# Side-chain swaps in a nanobody against a helix-turn-helix protein

The nanobody covers a mostly hydrophobic surface on a helix-turn-helix protein from Alphaproteobacteria. Leucines, valines and isoleucines from helices and adjoining loops form this patch, and one helix also brings acidic residues and an arginine. All structures and binding effects described here come from computation, not measurement.

Target sequence: MLDVTAESHNQSETLDLNALSASSFLTRVQLAPVIGFSLQTLKRWAGEGKGPRITYLENRPRYQVSDVLDWIEEGRK

Starting nanobody: QLQLVESGGGLVQAGGSMRLSCAASRNINYLEVGWHRQAPGKQRELVAKILIVRITYADSVKGRFTISRDNTKNTVYLQMNSLKVEDTAVYYCAALPLGERDPYWGQGTQVTVSS

Residues are numbered sequentially along each chain, not by an antibody scheme. Each variant is made from and compared with the working design, the best sequence so far, which is initially the starting nanobody.

## 1. N29→D, Y30→A, E32→A

In the binder's CDR1, N29 rests against target L17, Y30 covers target V34 and G36, and E32 forms a salt bridge with target R76. With all three swapped, predicted affinity is much lower. The variant has no reliable pose. The alanines remove an aromatic ring and a charge partner, either of which could matter, but the swaps cannot be judged separately.

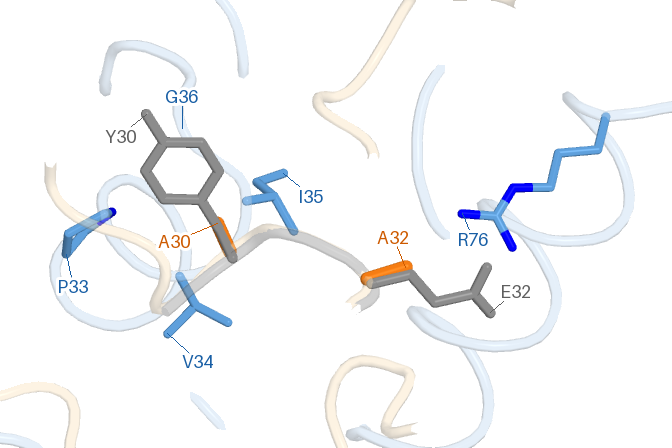
Y30→A and E32→A overlaid on the earlier pose near target V34, G36 and R76, with old side chains gray, new ones orange and target residues blue. Here and below, any dashes link polar atoms that lie close in one sampled model; the text goes by what most predictions agree on, which may be fewer bonds.

## 2. R54→V

Binder R54, in CDR2, lies against target L69 and pairs with target D70. Valine here lowers predicted affinity sharply, and the binder's placement becomes uncertain. Arginine offers both a long aliphatic stem and a positive tip, and valine probably fails to replace that reach and charge.

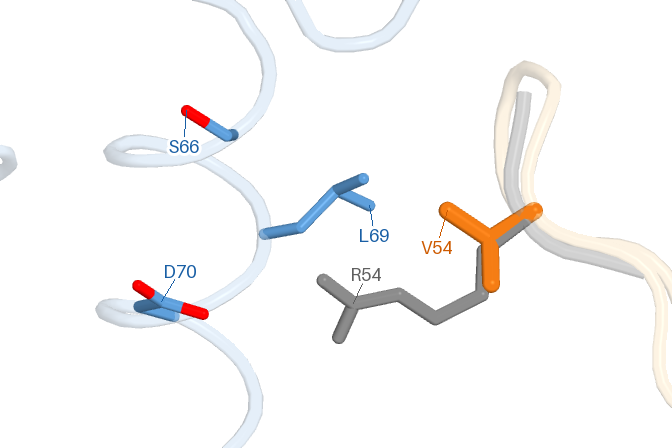
R54→V overlaid on the earlier pose, beside target S66, L69 and D70.

## 3. E32→D, L51→V, R54→T

Three binder side chains are shortened: E32, which pairs with target R76; L51, which touches target L69 and I72; and R54, which meets target L69 and D70. Predicted affinity is far lower, and no dependable pose emerges. The shorter residues may fall short of their partners, though their individual effects are unresolved.

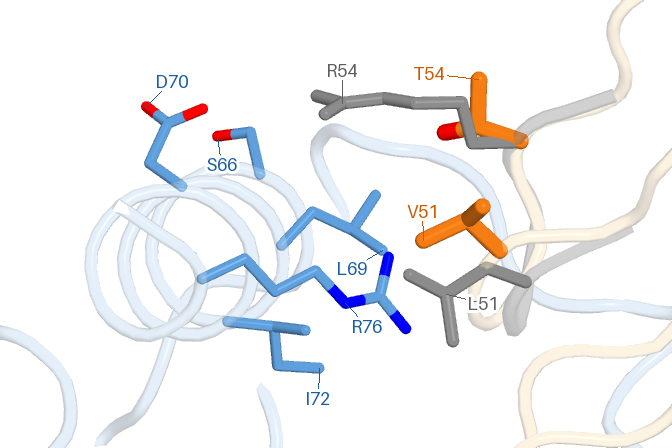
R54→T and L51→V overlaid on the earlier pose, with target L69, D70 and I72.

## 4. R54→L

Leucine replaces the binder arginine that contacts target L69 and D70. The variant has lower predicted affinity and no well-defined pose. The loss is smaller than with valine, perhaps because leucine better mimics the arginine stem, although neither can form a salt bridge.

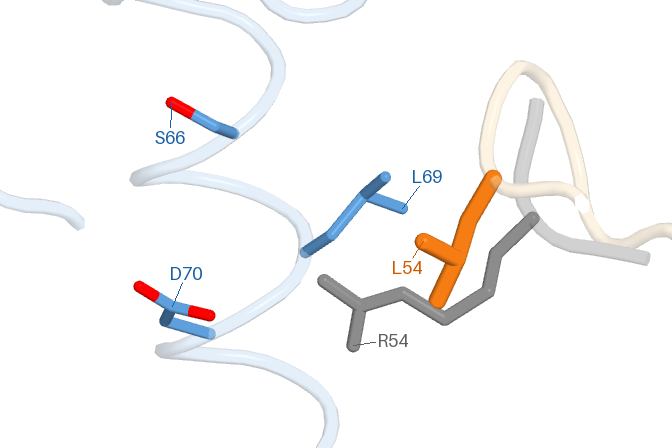
R54→L beside target S66, L69 and D70.

## 5. N29→R, Y30→E, E32→D

These swaps alter the CDR1 residues facing target L17 (N29), V34 and G36 (Y30), and R76 (E32). Predicted affinity falls steeply, and the binder cannot be placed with confidence. A carboxylate plausibly suits the nonpolar surface under the tyrosine poorly, but the other swaps may also contribute.

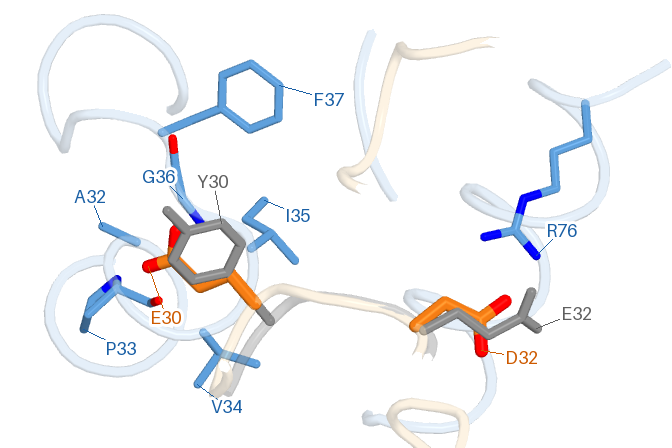
Y30→E and E32→D overlaid on the earlier pose, near target V34, G36 and R76.

## 6. G99→S

Binder G99, in CDR3, has no consistent contact with the target. With serine, predicted affinity is higher, and this variant becomes the working design. S99 lies against target G36 and F37, and its backbone hydrogen-bonds to that of target I35. Elsewhere, binder L98 loses target I72, and binder K49 comes near the like-charged target R76. Glycine could make the same backbone bond, so the benefit may come from a less flexible loop.

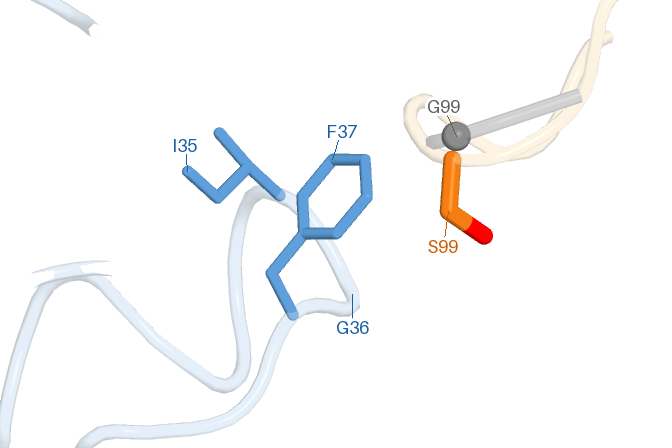
G99→S near target I35, G36 and F37, with the old binder overlaid on the new pose.

## 7. K49→T

Binder K49, in CDR2, holds its positive charge close to target R76. Swapping it for threonine lowers predicted affinity. T49 makes no lasting target contact, binder S99 loses its bond to target I35 and its contact with G36, and binder L51 leaves target E73. Binder V53, R69 and N71 gain contacts with target V65, L17 and D16, respectively. The lysine may help position the binding loops, outweighing any repulsion.

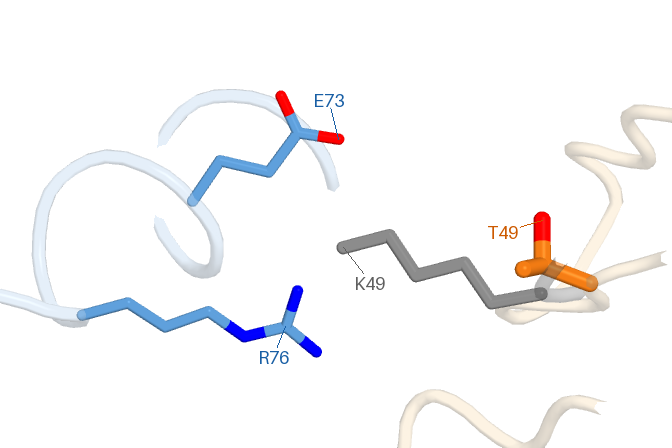
K49→T with target E73 and R76.

## 8. L51→Y

In the working design, L51 sits against target L69, I72 and E73. Tyrosine gives a much lower predicted affinity and leaves the pose unresolved. Its long, rigid side chain is probably hard to accommodate against this helix.

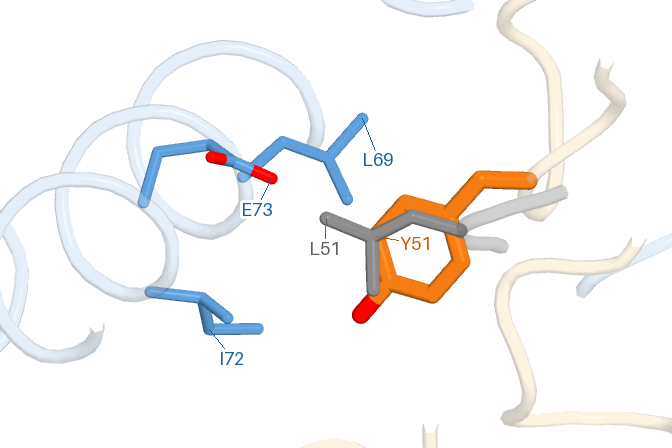
L51→Y facing target L69, I72 and E73.

## 9. L51→F, V53→I, R54→K

Within CDR2, L51 touches target L69, I72 and E73, while V53 touches target L20, S21 and A22. Binder R54 lies on target L69 and now pairs with both D70 and E73. Together, the swaps lower predicted affinity greatly, with no trustworthy pose. Each preserves hydrophobicity or charge, which suggests that shape also matters somewhere in this group.

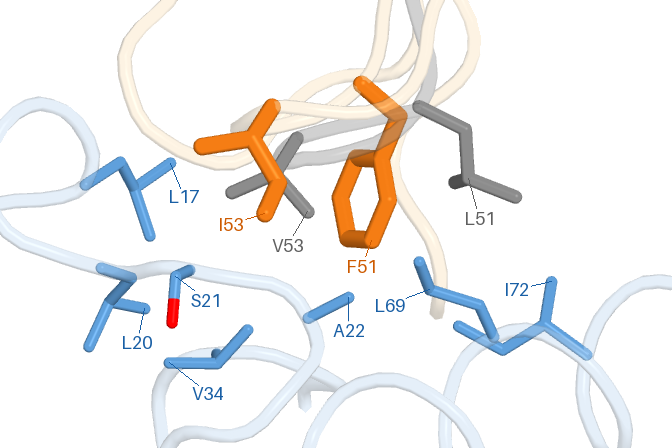
V53→I and L51→F overlaid on the earlier pose, near target L20, S21, L69 and I72.

## 10. E32→K

This swap reverses the charge of the binder residue that forms a salt bridge with target R76. Predicted affinity is far lower, and no clear binding arrangement remains. The likely cause is that an attractive pair becomes a repulsive one.

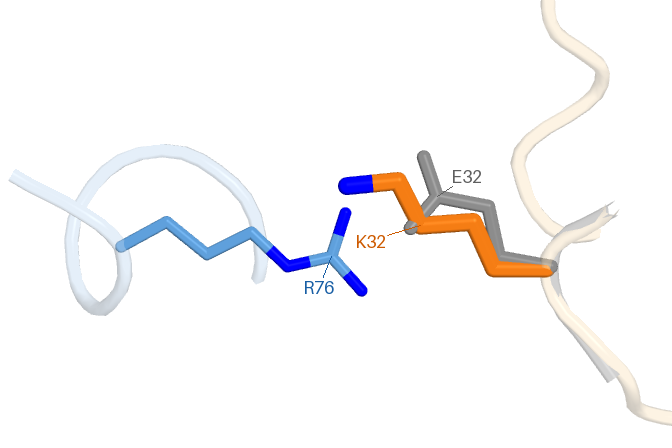
E32→K overlaid on the earlier pose, opposite target R76.

## 11. S99→H

Binder S99 contacts target G36 and F37 and shares a backbone hydrogen bond with target I35. Histidine leaves predicted affinity essentially unchanged, so the working design keeps serine. H99 has no persistent target contact, while binder L96 settles against target R76 and binder K49 moves away from it. The serine's contacts thus seem dispensable or readily offset, consistent with the main benefit being the replacement of glycine.

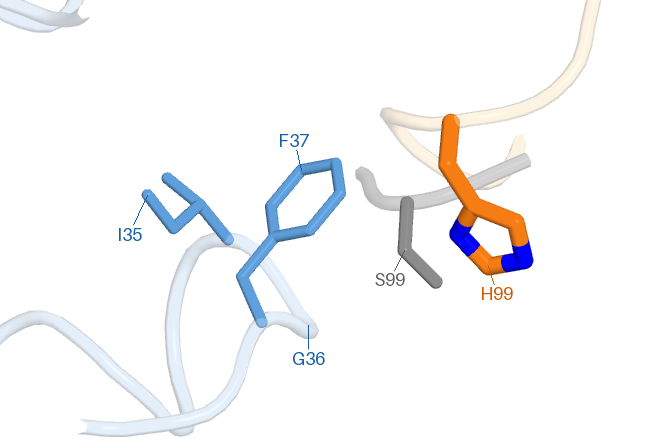
S99→H beside target I35, G36 and F37.

## 12. I52→H, R54→N, L96→E

Binder I52 touches target L69, binder R54 engages target L69, D70 and E73, and binder L96 only grazes target R76. The combination has much lower predicted affinity and lacks a reliable pose. Loss of the arginine would fit variants 2 and 4, but making two hydrophobic positions polar could also be costly.

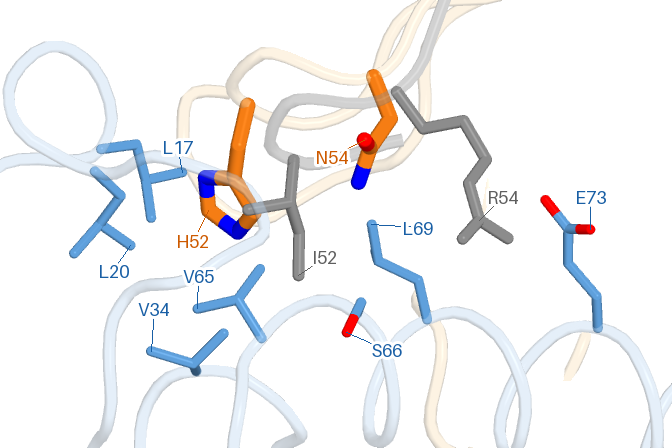
R54→N and I52→H overlaid on the earlier pose, near target V34, L69 and E73.

## 13. L51→D

Aspartate replaces the binder leucine resting on target L69, I72 and E73. Predicted affinity drops sharply, and the complex is poorly defined. A carboxylate would be costly to bury against hydrophobic residues and may also be repelled by target E73. Taken with the tyrosine result, this suggests that both size and polarity are constrained.

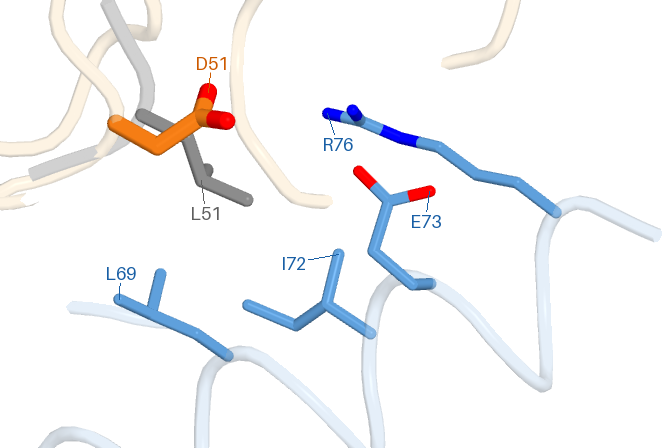
L51→D with target L69, I72, E73 and R76.

## 14. L98→V

Binder L98, in CDR3, contacts target I35. Predicted affinity is higher with valine, which joins S99 in the working design. V98 touches both target I35 and I72, binder L96 lies against target R76, and binder K49 is no longer close to that arginine. The compact, branched side chain may fit better between the two isoleucines.

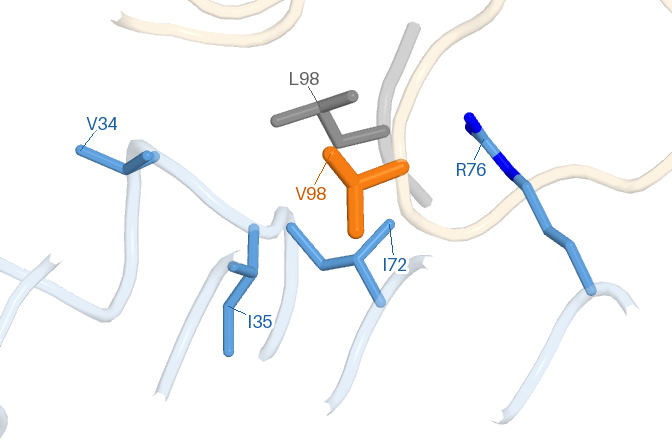
L98→V among target V34, I35, I72 and R76.

## 15. I28→V, L31→D, I52→L

Binder I28 and L31, in CDR1, have no regular target contacts, whereas binder I52 meets target V34 and L69. Predicted affinity is much higher, and all three swaps pass into the working design. V28 and D31 still lack stable contacts. L52 keeps both partners and adds target L20, while binder V53 gains target S21 and binder L51 loses target E73. Better filling of the hydrophobic patch by leucine is plausible, but the CDR1 swaps could act through loop shape, so none can be credited alone.

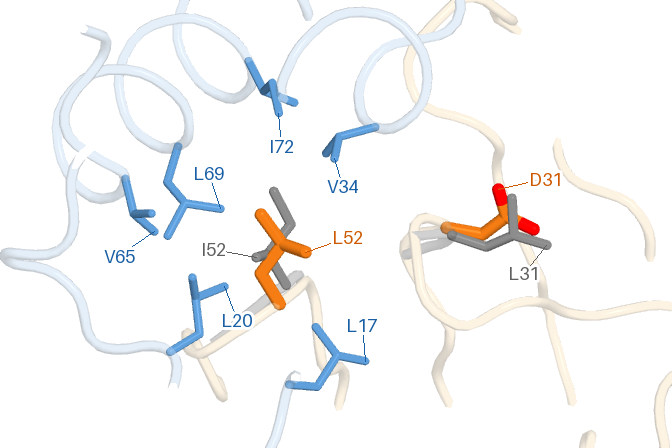
I52→L and L31→D with target L17, L20, V34 and L69.

## 16. L51→Y

Tyrosine is placed at binder position 51 again, now next to L52, replacing a leucine that touches target L69 and I72. Predicted affinity is far lower, with no convincing pose. The agreement with variant 8 suggests that the intervening swaps make no room for the ring.

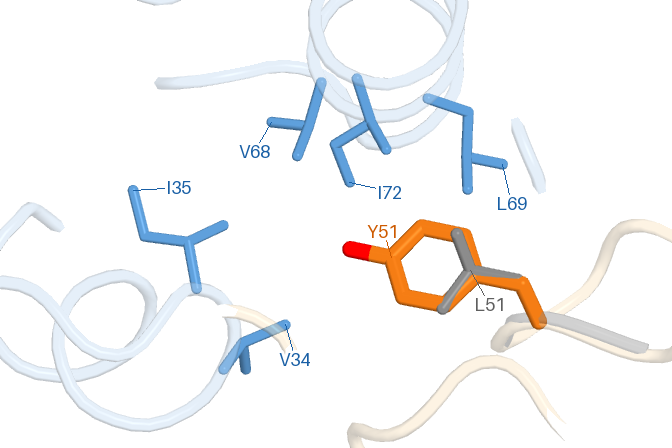
L51→Y overlaid on the earlier pose, near target V34, I35, L69 and I72.

## The final design and what the target favors

The best design is variant 15, which carries I28→V, L31→D, I52→L, L98→V and G99→S. Its predicted affinity is much higher than that of the starting nanobody, and its interface is modelled with confidence.

Final nanobody: QLQLVESGGGLVQAGGSMRLSCAASRNVNYDEVGWHRQAPGKQRELVAKILLVRITYADSVKGRFTISRDNTKNTVYLQMNSLKVEDTAVYYCAALPVSERDPYWGQGTQVTVSS

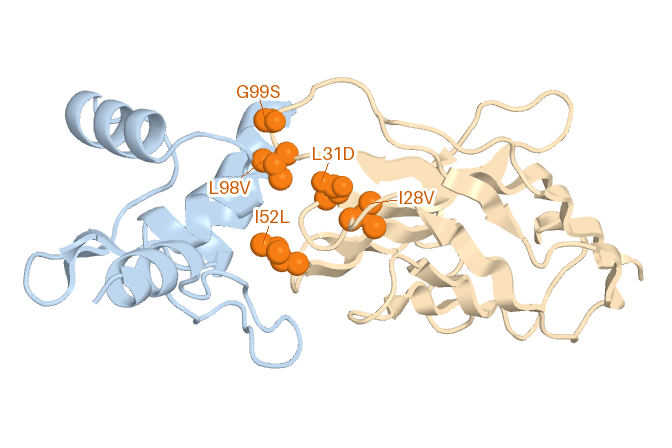
The whole final complex, with the target pale blue, the binder pale orange and side chains that differ from the start as orange spheres.

The predictions favor a center of modestly sized aliphatic side chains. Binder L51 lies on target L69 and I72, binder L52 on target L20, V34 and L69, binder V53 on the target loop from L20 to A22, and binder V98 on target I35 and I72. Complementary charges flank this center, with binder E32 pairing with target R76 and binder R54 with target D70 and E73.

At the rim, binder Y30 covers target L15, P33 and V34, and binder N29 touches target L17, though neither is tested alone. Framework residue N71 hydrogen-bonds to target N18, and binder L96 and P97 make backbone hydrogen bonds to target R76. At binder position 99, serine is favored over glycine, and histidine does about as well.

The predictions argue against tyrosine or aspartate at binder position 51, a positive charge at 32, and aliphatic replacements for the arginine at 54. They also favor lysine over threonine at 49, so a nearby like charge is not by itself a reason to remove a residue.